The target was a PDZ domain-containing protein from Burkholderia, with this sequence: VVPAATATRAAPAMHTAAAPVGTATATRTAARPPQHGDRLGLTMHPLTDDERRSTGLPVGMMVDAVRGPAARAGIEPGDVVLELNETLLESPADVPALEANGGDVIAVLIQRNHARRFVSVRVR

The starting design was a nanobody (VHH): QLQLVESGGGLVQAGGSLRLSCTASGSVYFNGWFRQGPGKEREFVAVINVRGGSTRYVDSVKGRFTISRDNAKNTLYLQMNSLKSEDTAVYYCAADDGSLLSFDYWGKGTRVTVSS

In silico complex, binder last:
């Protein structure tokens, strides 16, 4: 096939299953409010169905707020974080271990305005 | 430009298995499978980060489908087990070549029909 027009314009129509967040409730009883992203300075949530539609991404974590290292590195609310140090994020619970194992600089893959960018975030 | 060629589709009975393949002509950072069932929008199935092997799946296929790559052959696989009629779809290979563009490269698709 020669025409790549469909491939170029075909942002997949992404539906997360209509199912609720399937495993978010495990062992939350004594959990304090999440502080994920304190080292990086990112507050994020898993993409909602509307966000998957608008971004064209099937997976990822939407950035709600940015401070500290992430802000200094140029990450902004509305970015979608796809990976930390080449590891795809599945849930907010993945972030603490990835931050702990990442050393002084964490490579963050984001999507902004339908374009992918890596961002080096110095956490010290 | 990066080209993707799928194969391995076919007719299979419910409960059966099928393995799809997709060979890429060039460098790939993310490689994945999407599908479009009759009368439905195209939906995400699975993705793999080529370098690190990190994977994600849509919930409806977790535990039944496995995405993998043979990096020496630049070939993506989808092993589909315990197939259900709901898995009937055209399956598309998709890729991201590491440029600042999102998933821009798509195969022509391979049809999977699961008969009950």
């Amino acid at each position: 096939v020669v025409p790549a027009a469909t491939a170029t314009r075909a942002a997949p129509a992404m539906h997360t299953a209509a199912a609720p967040v399937g495993t978010a409730t495990a062992t939350r009883t004594a959990a304090r409010p999440p502080q994920h992203g304190d080292r990086l300075g990112l507050t994020m949530h898993p993409l909602t169905d509307d966000e998957r539609r608008s971004t064209g991404l099937p997976v990822g974590m939407m950035v709600d707020a940015v401070r500290g290292p992430a802000a200094r590195a140029g990450i902004e609310p509305g970015d979608v974080v796809l990976e930390l140090n080449e590891t795809l994020l599945e849930s907010p619970a993945d972030v603490p271990a990835l931050e702990a194992n990442g050393g002084d600089v964490i490579a963050v893959l984001i999507q902004r305005n339908h374009a992918r960018r890596f961002v080096s975030v110095r956490v010290r | 430009q990066l080209q993707l060629v799928e194969s391995g589709g076919g007719l299979v009975q419910a409960g059966g298995s099928l393995r799809l393949s997709c060979t890429a002509s060039g460098s790939v950072y993310f490689n994945g499978w999407f599908r479009q069932g009759p009368g439905k929008e195209r939906e995400f199935v699975a993705v793999i980060n080529v370098r690190g092997g990190s994977t994600r799946y849509v919930d409806s296929v977790k535990g039944r489908f496995t995405i993998s790559r043979d990096n020496a052959k630049n070939t993506l696989y989808l092993q589909m087990n315990s197939l259900k009629s709901e898995d009937t779809a055209v399956y598309y290979c998709a890729a991201d070549d590491g440029s600042l563009l999102s998933f821009d490269y798509w195969g022509k698709g391979t049809r999977v029909t699961v008969s009950s």

Residues are numbered sequentially along each chain, not by an antibody scheme. All structures were predicted, and all effects were computed from their interfaces rather than measured.

The nanobody began with Phe30 against the target's Glu83, Leu88, Leu109 and Arg116. Binder residues Asn49, Arg51, Ser54, Arg56 and Lys62 lined the target loop running from Glu86 to Glu90, while binder Phe44 rested on Pro58 and Val59 in another target loop. The binder's Asp96 and Leu100 both engaged target Arg116.

## Candidate 1: F30R

F30R put a positive charge in place of the binder ring that lay against target Glu83, Leu88, Leu109 and Arg116. Predicted affinity decreased sharply, and the starting design remained the template, the best design so far and the basis for the next candidate. No reliable pose emerged. Arginine probably suited neither the two leucines nor the like charge of Arg116.

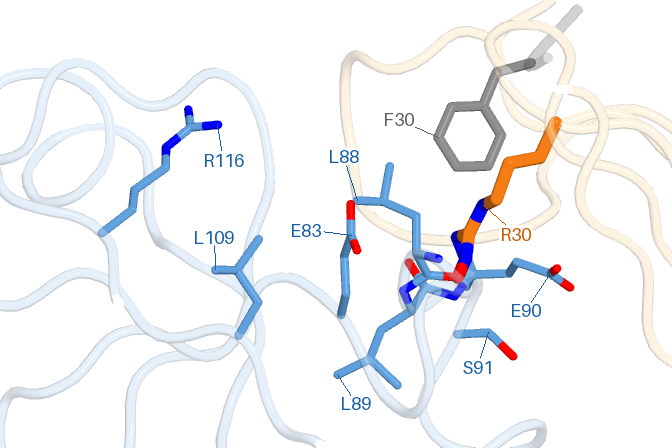
F30R near target Glu83, Leu88, Leu109 and Arg116, with the old side chain in gray, the new one in orange and target residues in blue. In every panel, a dashed line is a polar contact in that particular model; the text counts only contacts that most of the models share.

## Candidate 2: D96Q and D104V

These substitutions removed two binder acids: Asp96, which formed a salt bridge with target Arg116, and Asp104, which had no consistent partner on the target. The result was a large decrease in predicted affinity, so neither was kept. The binding mode became uncertain. Loss of the salt bridge was a plausible cause, but the two effects could not be separated.

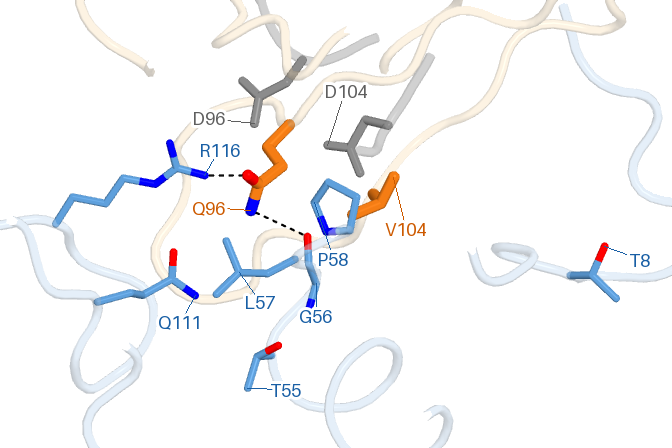
D96Q and D104V, shown with target Gly56, Pro58, Gln111 and Arg116.

## Candidate 3: S54R

Binder Ser54 sat against target Thr87 and Leu88 and hydrogen-bonded to the Leu88 backbone. With S54R, predicted affinity decreased steeply, leaving the template unchanged. The nanobody could not be placed with confidence, perhaps because a long side chain did not fit where serine had approached the loop so closely.

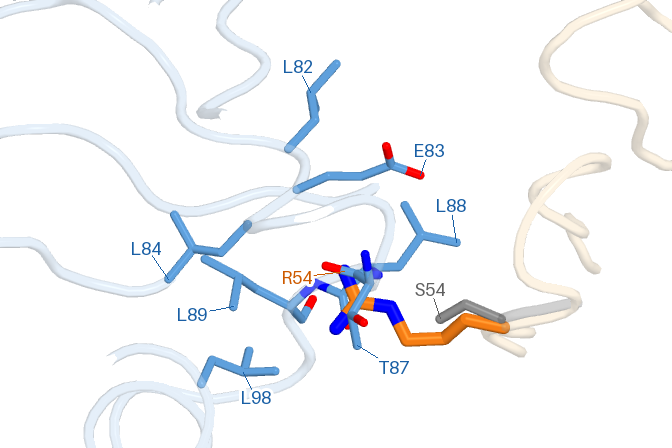
S54R laid onto the template's pose, beside target Thr87, Leu88 and Leu89.

## Candidate 4: L100S

L100S put a small polar side chain on a binder residue whose backbone hydrogen-bonded to that of target Arg116. Predicted affinity decreased, and the substitution was dropped. There was no dependable pose, and the earlier contact did not explain the loss, since serine can make the same backbone bond.

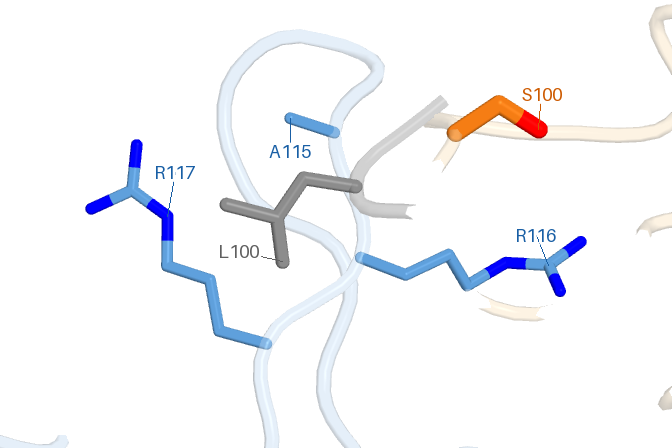
L100S overlaid on the template's pose, with target Ala115, Arg116 and Arg117.

## Candidate 5: S54W

S54W introduced a bulky aromatic group where the binder's serine met target Thr87 and Leu88. A large decrease in predicted affinity followed, and serine stayed. The complex had no clear arrangement. As with arginine, crowding against the target loop was a likely reason.

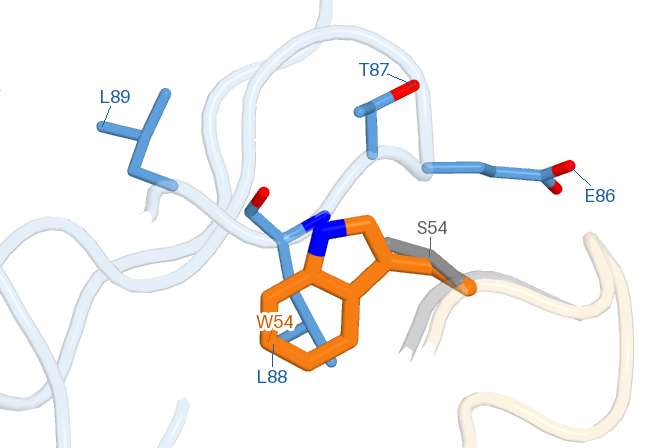
S54W placed on the template's pose, along target Glu86 to Leu89.

## Candidate 6: F30Y

F30Y added a hydroxyl to the binder ring lying among target Glu83, Leu88, Leu109 and Arg116. Predicted affinity increased greatly, and this candidate became the template.

Tyr30 hydrogen-bonded to Glu83 and still touched Leu88 and Arg116, though no longer Leu109. The nanobody also shifted, bringing its Ser102 against target Gly56 and into a hydrogen bond with target Gln111. Tyrosine appeared to suit this mixed surface by offering a ring to the leucine and a donor to the acid.

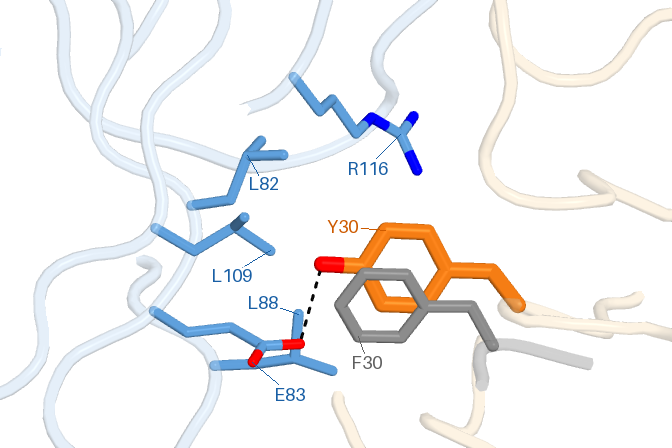
F30Y among target Leu82, Glu83, Leu88, Leu109 and Arg116.

## Candidate 7: R56Y

In the new template, binder Arg56 formed salt bridges with target Glu90 and Asp94, lay against Leu88 and hydrogen-bonded to its backbone. R56Y decreased predicted affinity substantially and was not retained. In an altered pose, Tyr56 touched target Val59 and Glu90 but made none of those polar bonds. Binder Asp59 no longer sat near the like charge of Glu90, but that relief apparently could not offset the lost salt bridges.

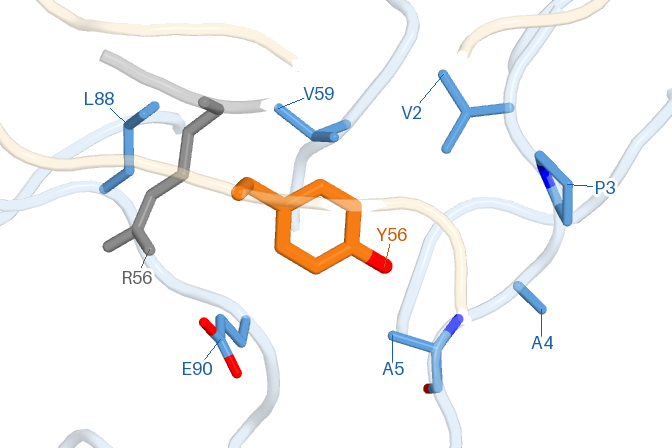
R56Y with target Val59, Leu88 and Glu90.

## Candidate 8: S54H and D96W

This candidate placed rings at binder Ser54, which bonded to the backbone of target Leu88, and at binder Asp96, the partner of target Arg116. Predicted affinity decreased sharply, and the template stood. No trustworthy pose was found. Crowding at the loop, the missing charge pair or both could have been responsible.

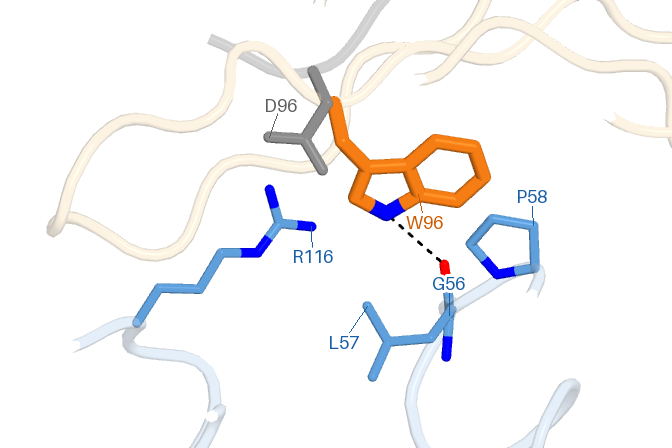
D96W near target Gly56, Leu57, Pro58 and Arg116.

## Candidate 9: R56E and F103Y

R56E reversed the binder charge facing target Glu90 and Asp94, while F103Y added a hydroxyl to a ring resting on target Pro58. The pair was set aside after a large decrease in predicted affinity. Its placement was unresolved. Repulsion between acids seemed likely, although the tyrosine's share was unknown.

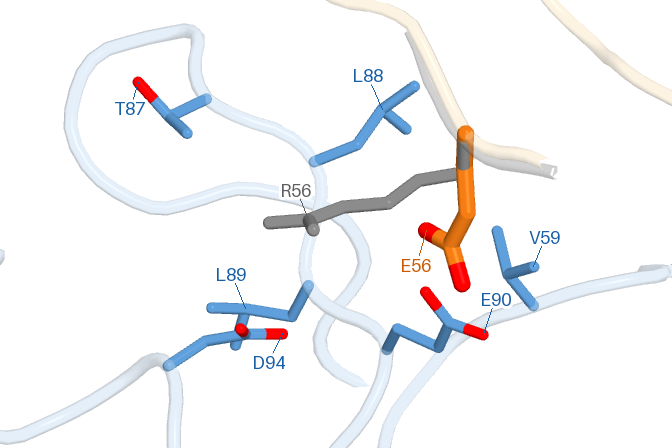
R56E superimposed on the template's pose, with target Leu88, Glu90 and Asp94.

## Candidate 10: T55F and D96Y

Aromatic residues replaced binder Thr55, which only grazed target Leu88, and binder Asp96, which paired with target Arg116. Together they greatly decreased predicted affinity, and neither was carried forward. The prediction gave no firm pose. The result again fitted a role for the Asp96 salt bridge without isolating it.

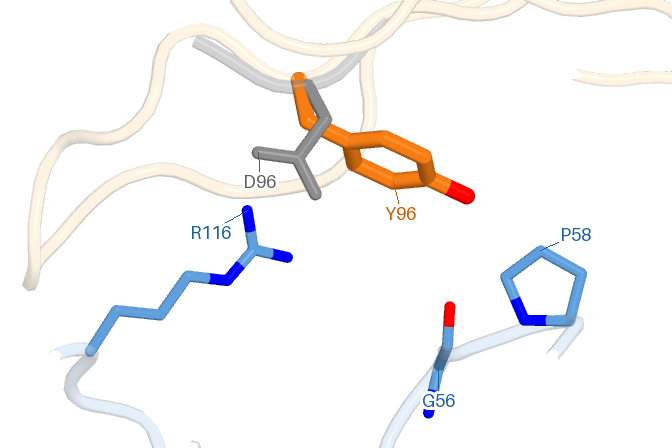
D96Y laid onto the template's pose, near target Gly56, Pro58 and Arg116.

## Candidate 11: F103S

F103S removed the binder ring that rested on target Pro58. Predicted affinity decreased steeply, so phenylalanine was retained. New contacts could not be assigned reliably. Aromatic rings pack well against proline, and serine probably offered too little nonpolar surface to do the same job.

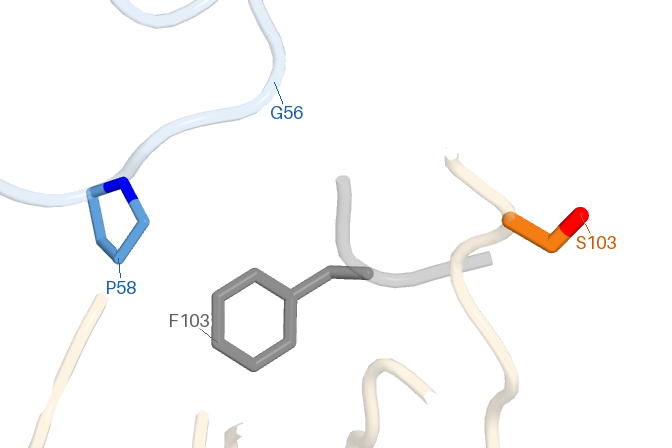
F103S overlaid on the template's pose, beside target Gly56 and Pro58.

## Candidate 12: N49A and S54Y

N49A removed a binder amide that hydrogen-bonded to target Glu83, and S54Y enlarged the serine beside target Leu88. The decrease in predicted affinity was large, and the template was unchanged. No convincing pose remained. Bulk at position 54 may again have interfered, but the lost amide could also have mattered.

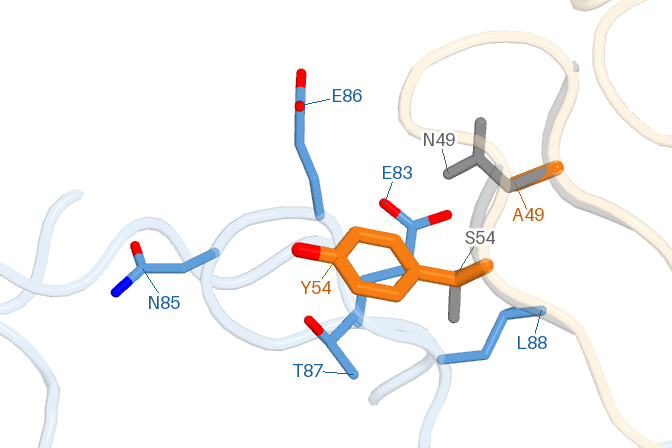
N49A and S54Y placed on the template's pose, with target Glu83, Glu86, Thr87 and Leu88.

## Candidate 13: Y30N

Binder Tyr30 hydrogen-bonded to target Glu83 and lay against Leu88 and Arg116. Shortening it through Y30N decreased predicted affinity sharply, and tyrosine stayed. The nanobody's position became uncertain. Asparagine, like arginine, can donate hydrogen bonds, so the series suggested that a donor helped here only alongside aromatic packing.

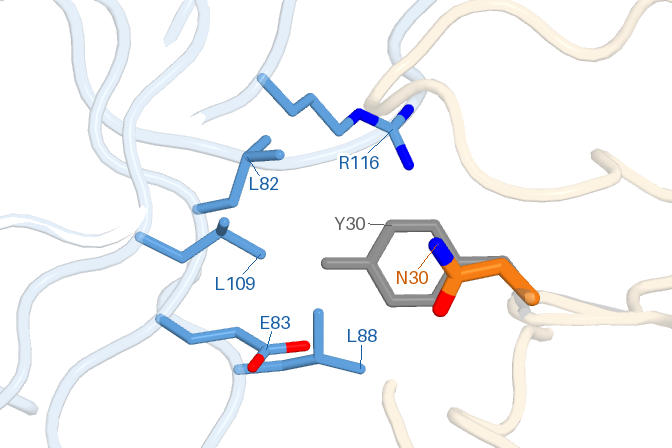
Y30N superimposed on the template's pose, among target Glu83, Leu88 and Arg116.

## Candidate 14: L100G and L101Y

These substitutions changed adjacent binder leucines. In the template, Leu100 only brushed target His114 and Ala115, and Leu101 made similarly light contact with His114. Predicted affinity increased, and both substitutions joined F30Y in the template.

The pose adjusted so that the Gly100 backbone hydrogen-bonded to target Gln111 and His114, and Tyr101 lay against His114. Binder Tyr30 lost its contact with target Arg116. Glycine's flexibility may have let the backbone approach while tyrosine supplied a broader packing surface, but neither was tested alone.

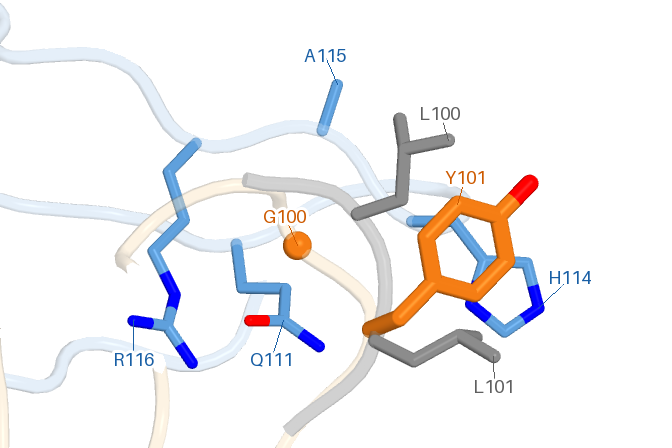
L100G and L101Y with target Gln111, His114, Ala115 and Arg116.

## Candidate 15: S102F

S102F replaced a binder serine that touched target Gly56 and Leu57 and hydrogen-bonded to target Gln111, Arg116 and the Thr55 backbone. Predicted affinity was essentially unchanged, and the template kept serine.

Phe102 nestled against target Leu57, Leu82, Gln111 and Arg116. As the pose moved, binder Tyr29, Tyr30 and Ser54 gained contacts with target Phe118, Leu82 and Thr87, respectively, while binder Gly100 lost its backbone bonds. The added packing seemed roughly to balance the lost hydrogen bonding.

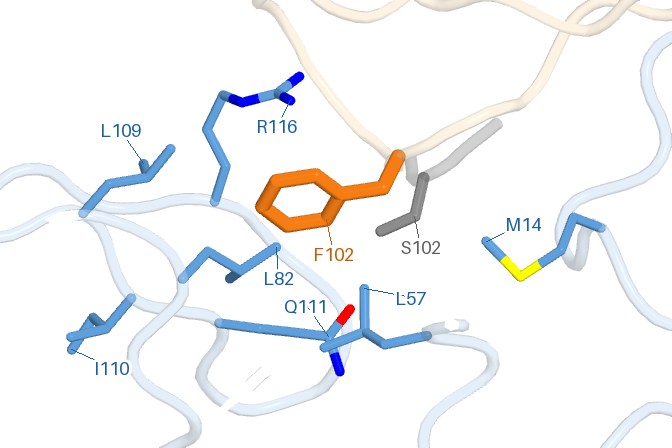
S102F with the template laid onto the candidate's pose, near target Leu57, Leu82, Gln111 and Arg116.

## Candidate 16: Y29F

Y29F removed the hydroxyl from a binder tyrosine that touched target Glu83 and Leu109 and hydrogen-bonded to Glu83. An increase in predicted affinity made this candidate the template.

Phe29 kept only the Leu109 contact. Binder Arg51 gained a salt bridge with Glu83, and binder Asn49 and Ser54 picked up contacts with target Leu88 and Thr87, respectively. Removing the hydroxyl may have freed Glu83 for a charged partner.

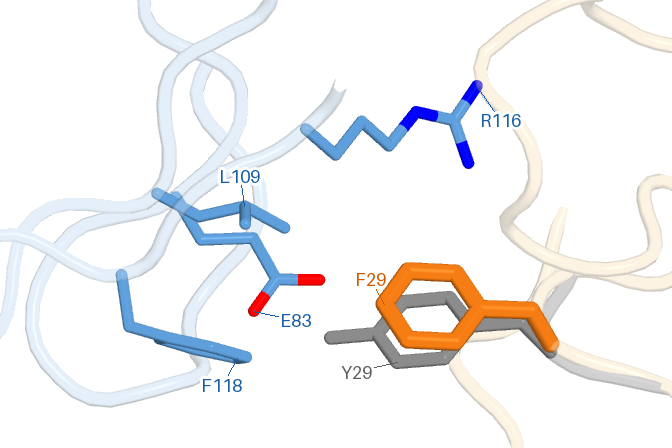
Y29F beside target Glu83, Leu109, Arg116 and Phe118.

## The final design and the target's preferences

The best design overall carried Y29F, F30Y, L100G and L101Y. Its predicted affinity was far higher than that of the starting design, and its interface was modelled with confidence.

Final sequence: QLQLVESGGGLVQAGGSLRLSCTASGSVFYNGWFRQGPGKEREFVAVINVRGGSTRYVDSVKGRFTISRDNAKNTLYLQMNSLKSEDTAVYYCAADDGSGYSFDYWGKGTRVTVSS

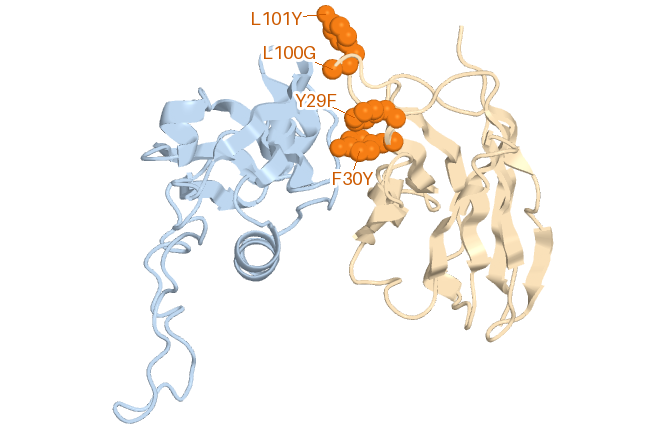
The whole final complex, with the target in pale blue, the binder in pale orange and side chains that differ from the start as orange spheres.

The predictions favored aromatic binder residues over the target surface around Glu83, Leu88 and Leu109: tyrosine at position 30 to pack and donate a hydrogen bond, and phenylalanine at 29, with binder Asn49 and Arg51 also engaging Glu83. Along the target's Glu86 to Glu90 loop, they favored a small serine at binder position 54 and an arginine at 56 that reached target Glu90 and Asp94.

Elsewhere, they favored binder Phe103 on target Pro58, and the binder's Gly100 and Tyr101 together near target His114. An acid at binder position 96 opposite target Arg116 appeared worth keeping, although it was only ever changed alongside another residue. Binder position 102 accepted either serine or phenylalanine. The binder changes that the predictions argued against were adding bulk at 54, giving up the positive charge at 56, placing serine at 100, and removing the ring at 30 or 103.